Editing a minibinder against a Pseudomonas phage tail protein

The target is a phage tail protein from Pseudomonas, possibly a single domain of it. Its binding site spans a helical patch, strands and loops.

Target sequence: MKYATFNPDGTLNSRLIEGVHTIPKNAVEVTEALWLRLVSEDDGIWTLANGIISKQPLPPTVPSAEVVERQRLMAYADLETGSDRYFSEAIRMQAMGESGWEAIREKAVIRFHEIQALYPWPEDAVRKQ

Starting binder, 63 residues: SKKEAEKKKSEMLKVYKQMKPEVIKINGTLSSEIENQLLKLLVKSKDAEELKRRFERFLKKFQ

Structure prediction before any mutation:
Amino acid sequence: MKYATFNPDGTLNSRLIEGVHTIPKNAVEVTEALWLRLVSEDDGIWTLANGIISKQPLPPTVPSAEVVERQRLMAYADLETGSDRYFSEAIRMQAMGESGWEAIREKAVIRFHEIQALYPWPEDAVRKQ
Amino acid sequence: SKKEAEKKKSEMLKVYKQMKPEVIKINGTLSSEIENQLLKLLVKSKDAEELKRRFERFLKKFQ
Repeated sequence: MKYATFNPDGTLNSRLIEGVHTIPKNAVEVTEALWLRLVSEDDGIWTLANGIISKQPLPPTVPSAEVVERQRLMAYADLETGSDRYFSEAIRMQAMGESGWEAIREKAVIRFHEIQALYPWPEDAVRKQ
Repeated sequence: SKKEAEKKKSEMLKVYKQMKPEVIKINGTLSSEIENQLLKLLVKSKDAEELKRRFERFLKKFQ
């Protein structure tokens, strides 16, 4: 006989085999096929709700602030698509007296903000899921 | 045969029972995550010899 236990929040706690593990009174009997899925499948969160065992989607992973900072710095510095090149171009154009440097600086600012939106801080990303 | 398959499963379950105290000796405790990893070894193995081999490889990861 195969069993499973669940935490108070409904998430899977233990996967049990009669004769191998102690089977608590609150354990739910499961079929062999379901038990094998409970052991083998890591692509979701197993839950018990209203007498039904189901696999819920994993929550999105959210990078740490340190990872986000590194991602942003790499994106700013990208030679083709980064904002740093536009800032440098605008500064050089202004120093050399070239017209249109204001438009390039504006492009740099827009790109800088686009990069920040692509790599949001962890606390902001959790709200959007 | 069914009897041979049941005997192989019984032998694997005996090996599995011995694996838990060995992990506790090395790690001090047996977390739910580690216990699930041991169950995965049990499910993947065809016989007790394979289970022992997989368990030995698993233990090298702790050390």

On the target, Trp35, Leu36 and Val39 form a hydrophobic helical surface. The strands contribute Lys2, Asn13, Ser14, Arg15 and Ile17, and the loops Gly19, Val20, His21 and Asp42. All structures and binding effects here are computed, not measured. Each variant edits the current lead, the best binder so far, beginning with the starting design.

Q: Binder Tyr16, in helix 1, rests against target Val20. Would Tyr16→His strengthen the grip?

A: No, the predicted grip is much weaker. The variant has no reliable bound pose. The smaller, more polar ring may cover the valine poorly.

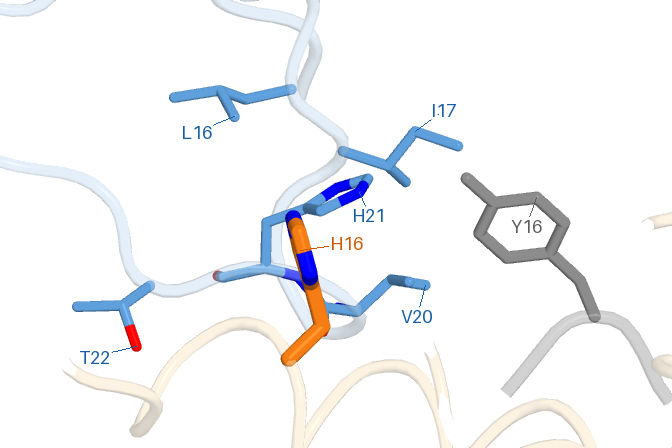
Tyr16→His laid onto the earlier pose near target Val20 and His21, with the old side chain gray, the new one orange and target residues blue. In every panel, a dashed line is a polar contact in that particular model; some don't hold up in repeat predictions, and the text doesn't count them.

Q: Binder Lys17, in helix 1, hydrogen-bonds to the backbone of target Gly19 and lies against Val20. Would Lys17→Gly be expected to raise or lower binding?

A: Lower it sharply, by prediction. No clear placement emerges. Glycine has no side chain to reach the loop and may also loosen the helix.

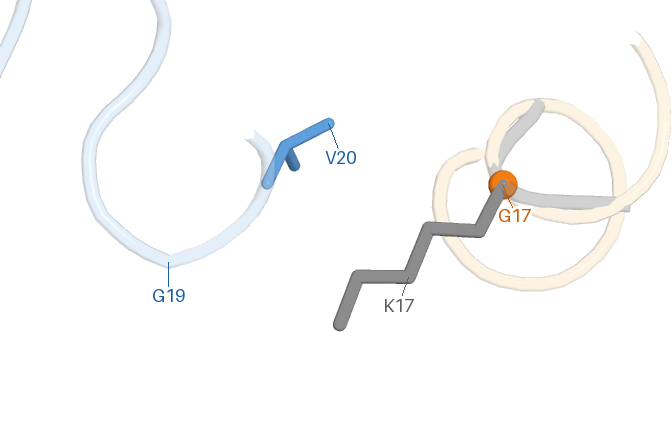
Lys17→Gly laid onto the earlier pose beside target Gly19 and Val20.

Q: Binder Lys40, in helix 2, contacts target Val39 and forms a salt bridge with Asp42. Does Lys40→Asn weaken or strengthen the grip?

A: It greatly weakens the modelled grip. The pose is uncertain, but a short, neutral asparagine presumably cannot replace the charge pairing.

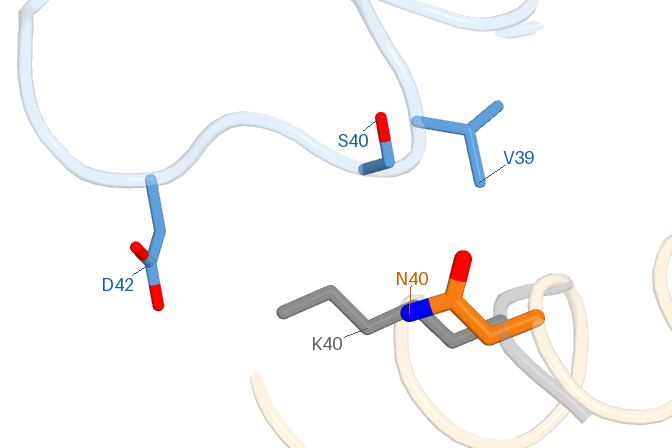
Lys40→Asn with target Val39, Ser40 and Asp42.

Q: Binder Ser32, in helix 2, only grazes target Asn13. In which direction does Ser32→Asn shift affinity?

A: Upward; predicted affinity rises. Asn32 hydrogen-bonds to target Asn13, probably because its amide reaches farther than serine's hydroxyl. This variant becomes the current lead.

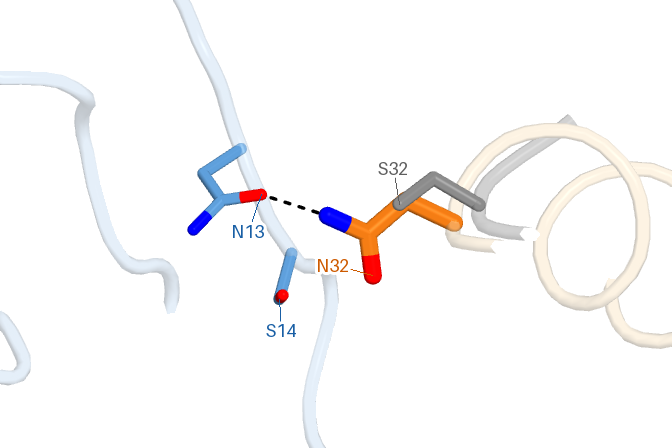
Ser32→Asn with target Asn13 and Ser14.

Q: In binder helix 2, Glu35 hydrogen-bonds to target His21 and Leu42 brushes target Ile17. Is binding increased, decreased or unchanged by Glu35→Lys + Leu42→Phe?

A: Predicted binding is greatly decreased. No dependable pose results. The reversed charge, the bulkier ring or both could be responsible.

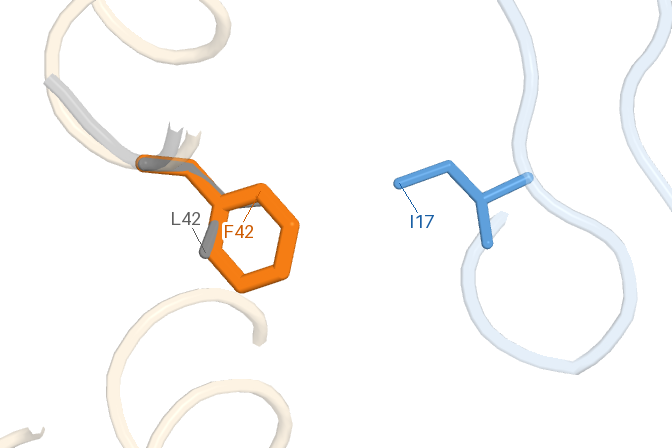
Leu42→Phe laid onto the earlier pose beside target Ile17.

Q: Binder Tyr16 still rests on target Val20. With Asn32 in place, would Tyr16→His strengthen the grip?

A: No, the computed grip again weakens greatly. The pose is again unresolved, suggesting that Asn32 cannot make up for losing the tyrosine.

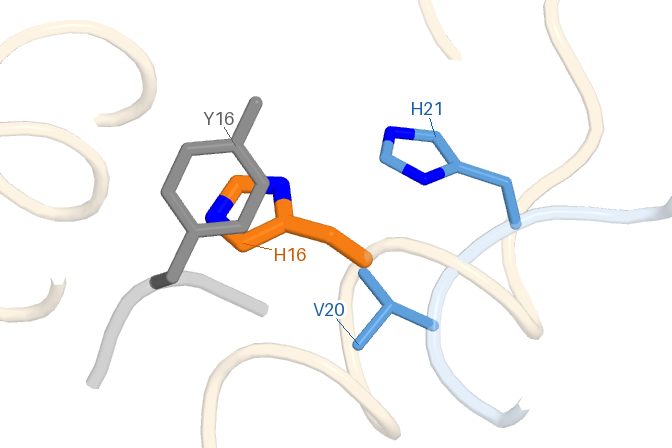
Tyr16→His laid onto the earlier pose near target Val20 and His21.

Q: Binder Leu42 makes only glancing contact with target Ile17. Would Leu42→Ala raise or lower binding?

A: It is expected to lower it substantially. Ala42 makes no lasting target contact. So small a lost contact hardly explains the drop; leucine may help support the binder's own fold.

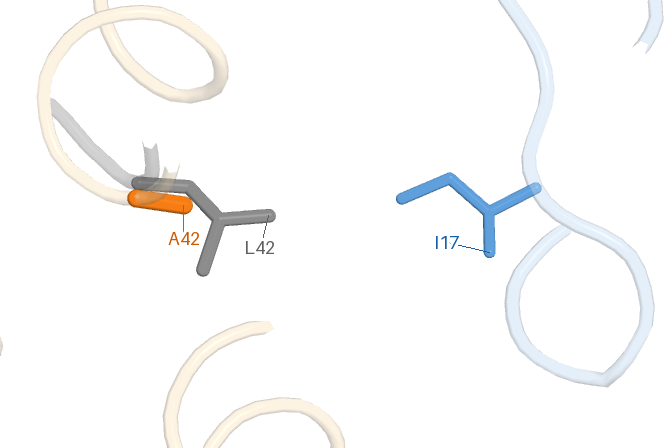
Leu42→Ala with target Ile17.

Q: Binder Glu35 shares a hydrogen bond with target His21. Does Glu35→Phe weaken or strengthen the grip?

A: It severely weakens the predicted grip. The binder cannot be placed with confidence. Phenylalanine cannot supply that hydrogen bond, which may be part of the cost.

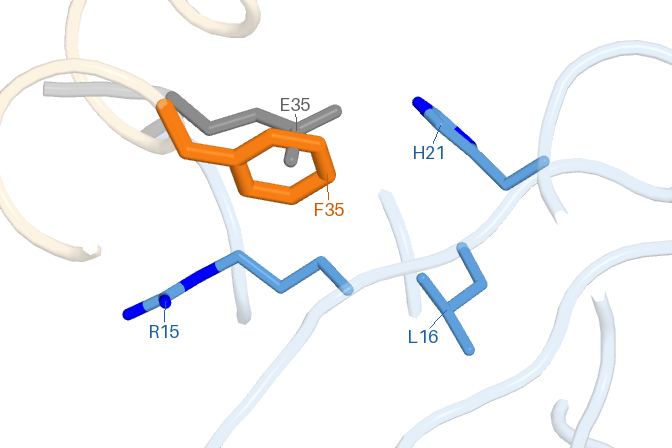
Glu35→Phe with target Arg15, Leu16 and His21.

Q: In binder helix 2, Asn36 lies against target Arg15 and hydrogen-bonds to it, while Val43 sits on target Trp35, Leu36 and Val39. Which way does Asn36→Met + Val43→Thr shift affinity?

A: Downward; predicted affinity drops steeply. Met36 touches target Arg15, Val39, Ser40 and Asp42 but loses the hydrogen bond. Thr43 keeps target Trp35 and Leu36, hydrogen-bonding to the former, but loses Val39. Either edit may put the wrong polarity in its spot.

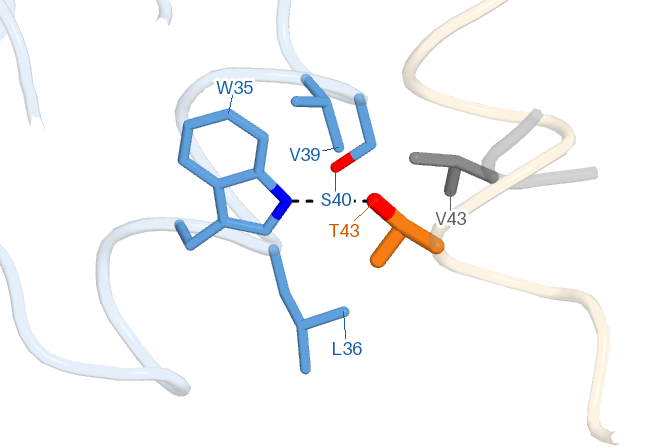
Val43→Thr with target Trp35, Leu36 and Val39.

Q: Binder Lys20, in helix 1, skims target Val20 and His21, and binder Val43 sits on the hydrophobic patch. Is binding increased, decreased or unchanged by Lys20→Val + Val43→Ile?

A: Computed binding is increased. Binder Val20 has no steady target partner, while Ile43 keeps target Trp35, Leu36 and Val39. Binder Asn32 gains a hydrogen bond to the backbone of target Asn13, and binder Asn36 now touches target Val39 and bonds to its backbone. Isoleucine may fill the patch better, though neither edit can be credited alone. Both join the current lead.

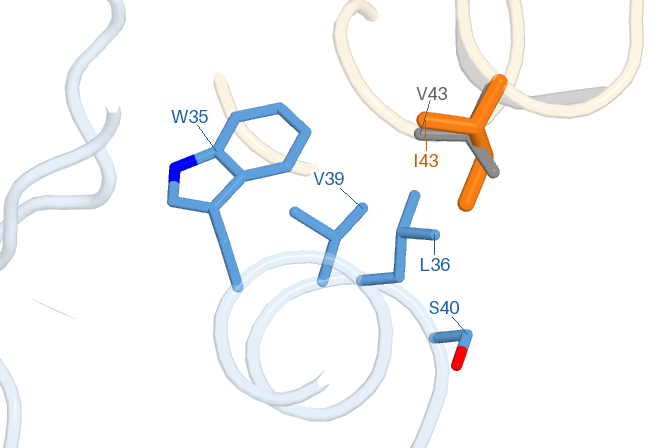
Val43→Ile with target Trp35, Leu36 and Val39.

Q: Binder Asn36 touches target Arg15 and Val39, with a hydrogen bond to each. Would Asn36→Ser strengthen the grip?

A: No, it weakens the modelled grip. Ser36 scarcely reaches either residue and is probably too short to bridge them.

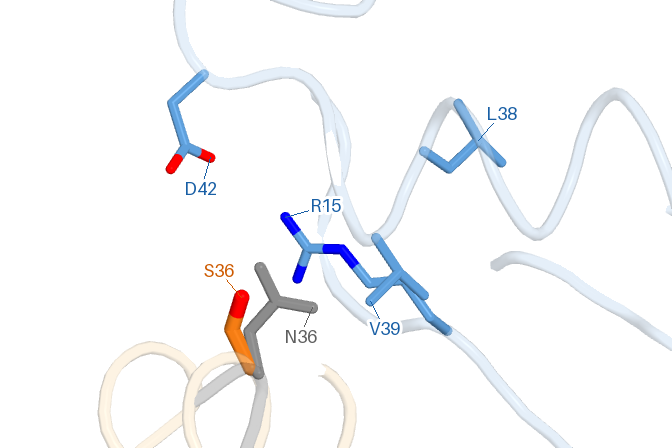
Asn36→Ser with target Arg15, Val39 and Asp42.

Q: Binder Lys9, in helix 1, lies near the like charge of target Lys2. Binder Leu39, in helix 2, nestles among target Arg15, Trp35 and Val39. Would Lys9→Trp + Leu39→Phe raise or lower binding?

A: Predicted binding is far lower. No credible pose is found, although the like-charge pairing is removed. Phenylalanine may fit the leucine's niche badly, but the tryptophan could also be responsible.

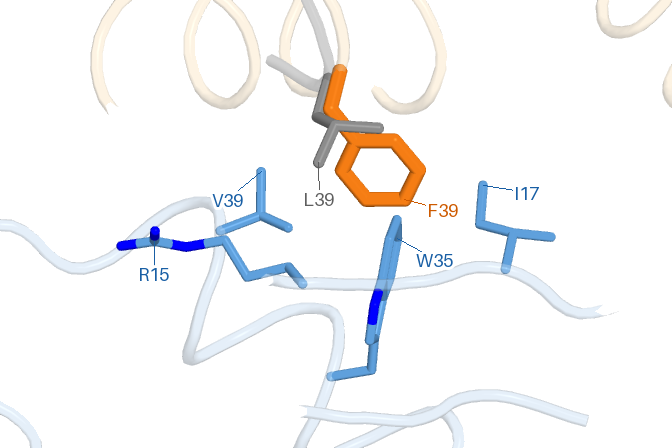
Leu39→Phe laid onto the earlier pose among target Arg15, Trp35 and Val39.

Q: Binder Lys17 holds target Gly19 and Val20, and binder Leu39 meets target Arg15, Trp35 and Val39. Does Lys17→Ile + Leu39→Tyr weaken or strengthen the grip?

A: It greatly weakens the computed grip. The bound arrangement is unclear. Isoleucine lacks lysine's hydrogen-bonding tip and tyrosine may crowd the niche, but their effects cannot be separated.

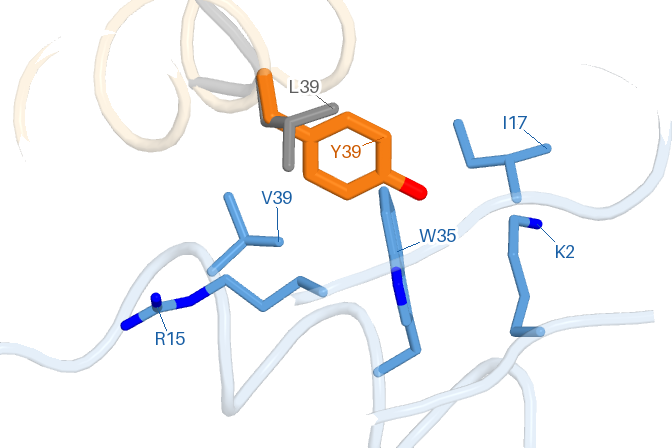
Leu39→Tyr laid onto the earlier pose among target Arg15, Ile17, Trp35 and Val39.

Q: Binder Gln18, in helix 1, and Gln37, in helix 2, make no consistent target contact. In which direction does Gln18→Lys + Gln37→Glu shift affinity?

A: Neither; predicted affinity is about the same. The new side chains also stay clear of the target, which probably explains why their charges matter little. The edits are not kept.

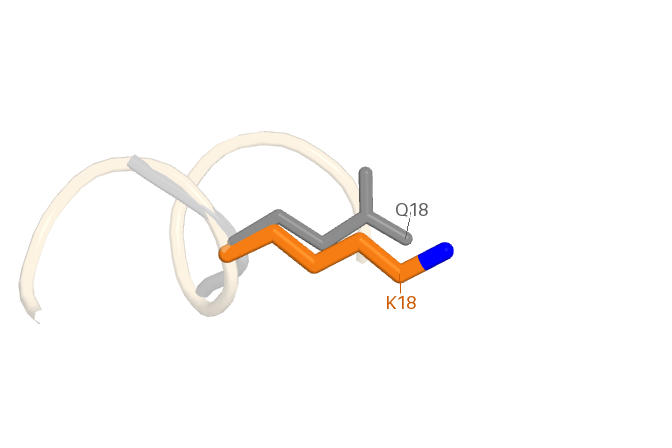
Gln18→Lys, with no target residue near enough to draw.

Q: Binder Glu35 bonds to target His21, and binder Ile43 covers target Trp35, Leu36 and Val39. Is binding increased, decreased or unchanged by Glu35→His + Ile43→Val?

A: Modelled binding is greatly decreased. Binder His35 and Tyr16 both touch and hydrogen-bond to target His21, and Val43 keeps the same three partners. However, binder Asn32 and Asn36 lose their close fit against target Asn13 and Val39, respectively. Helix 2 may sit less well, though the contacts do not fully explain so large a loss.

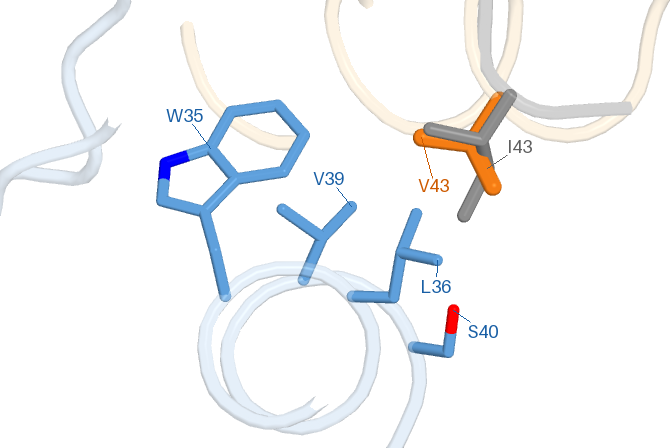
Ile43→Val with target Trp35, Leu36 and Val39.

Q: Binder Asn32 hydrogen-bonds to target Asn13 and Ser14, and binder Asn36 to target Arg15 and the Val39 backbone. Would Asn32→Met + Asn36→Asp strengthen the grip?

A: No, the predicted grip is far weaker. Met32 touches target Asn13 without hydrogen bonds. Asp36 forms a salt bridge with target Arg15 but sits near the negative Asp42, and binder Glu35 loses its bond to target His21. Lost bonds and repulsion plausibly outweigh the new charge pair.

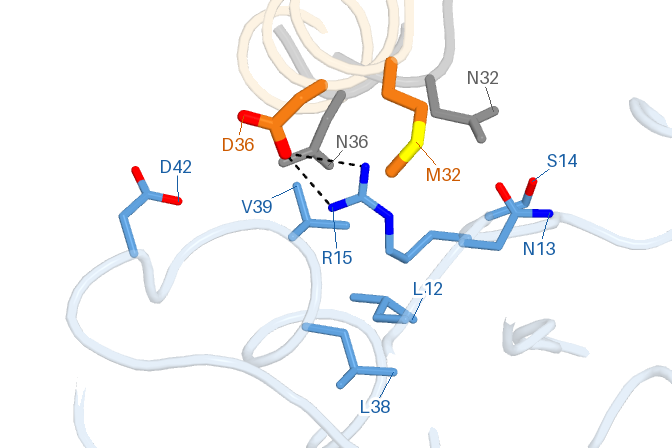
Asn32→Met + Asn36→Asp with target Asn13, Ser14, Arg15 and Asp42.

Q: Binder Leu39 is tucked against target Arg15, Trp35 and Val39. Would Leu39→Val raise or lower binding?

A: It is expected to lower it greatly. There is no trustworthy pose. Valine is hydrophobic too, but it is shorter and branches near the backbone, so it may leave the niche unfilled.

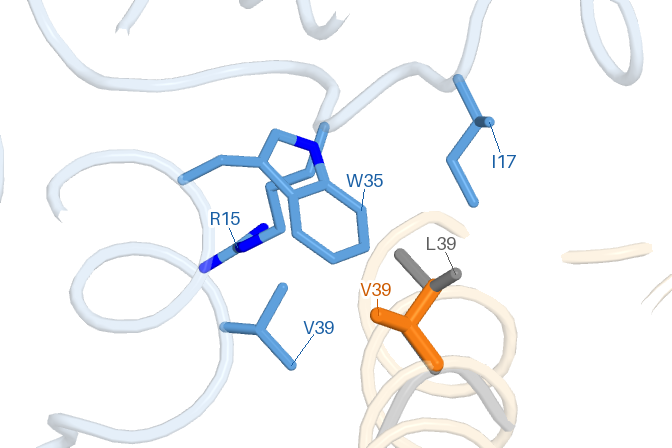
Leu39→Val laid onto the earlier pose among target Arg15, Trp35 and Val39.

Q: Binder Leu39 has those same three partners in the current lead. Does Leu39→Thr weaken or strengthen the grip?

A: It weakens the predicted grip by a wide margin. Placement is uncertain. Threonine has valine's short shape and adds a hydroxyl, which probably suits this largely nonpolar niche poorly.

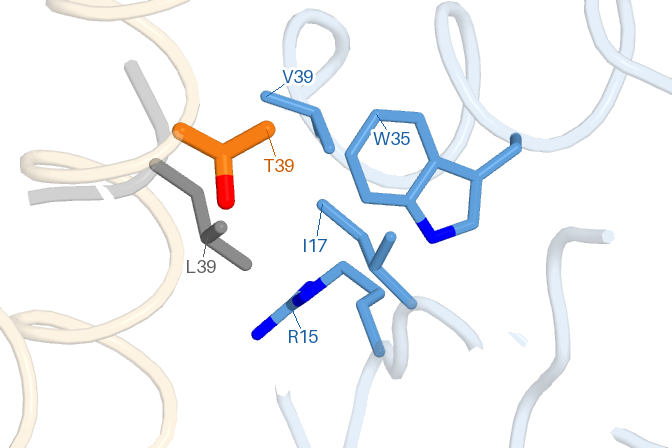
Leu39→Thr with target Arg15, Ile17, Trp35 and Val39.

The best design overall carries Lys20→Val + Ser32→Asn + Val43→Ile. It is predicted to bind far better than the start, with a confidently modelled interface.

Final sequence: SKKEAEKKKSEMLKVYKQMVPEVIKINGTLSNEIENQLLKLLIKSKDAEELKRRFERFLKKFQ

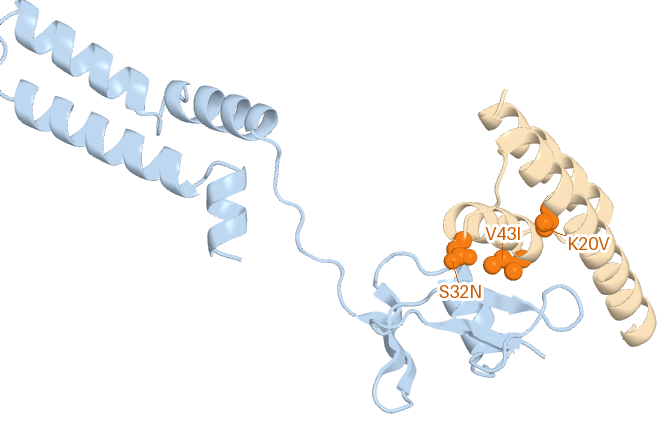
The final complex, with the target pale blue, the binder pale orange and side chains that differ from the start as orange spheres.

The predictions favor a binder whose helix 2 pairs hydrophobic contacts with well-placed polar ones. Leu39 fits among target Arg15, Trp35 and Val39, and Ile43, introduced together with binder Val20, covers target Trp35, Leu36 and Val39. Asparagines at binder positions 32 and 36 offer neutral amides that bond to target side chains and backbone alike. Binder Glu35 pairs with target His21, and binder Lys40 with target Asp42. Helix 1 holds the target's Gly19 and Val20 loop through the aromatic Tyr16 and the long, hydrogen-bonding Lys17.

The predictions argue against shortening binder positions 17, 36, 39, 40 or 42, even though Leu42 hardly meets the target, and against histidine at 16 or phenylalanine at 35. Aromatic rings at 39, threonine at 43, methionine at 32 or 36, aspartate at 36, and lysine or histidine at 35 also look unfavorable, though each appears only alongside another edit.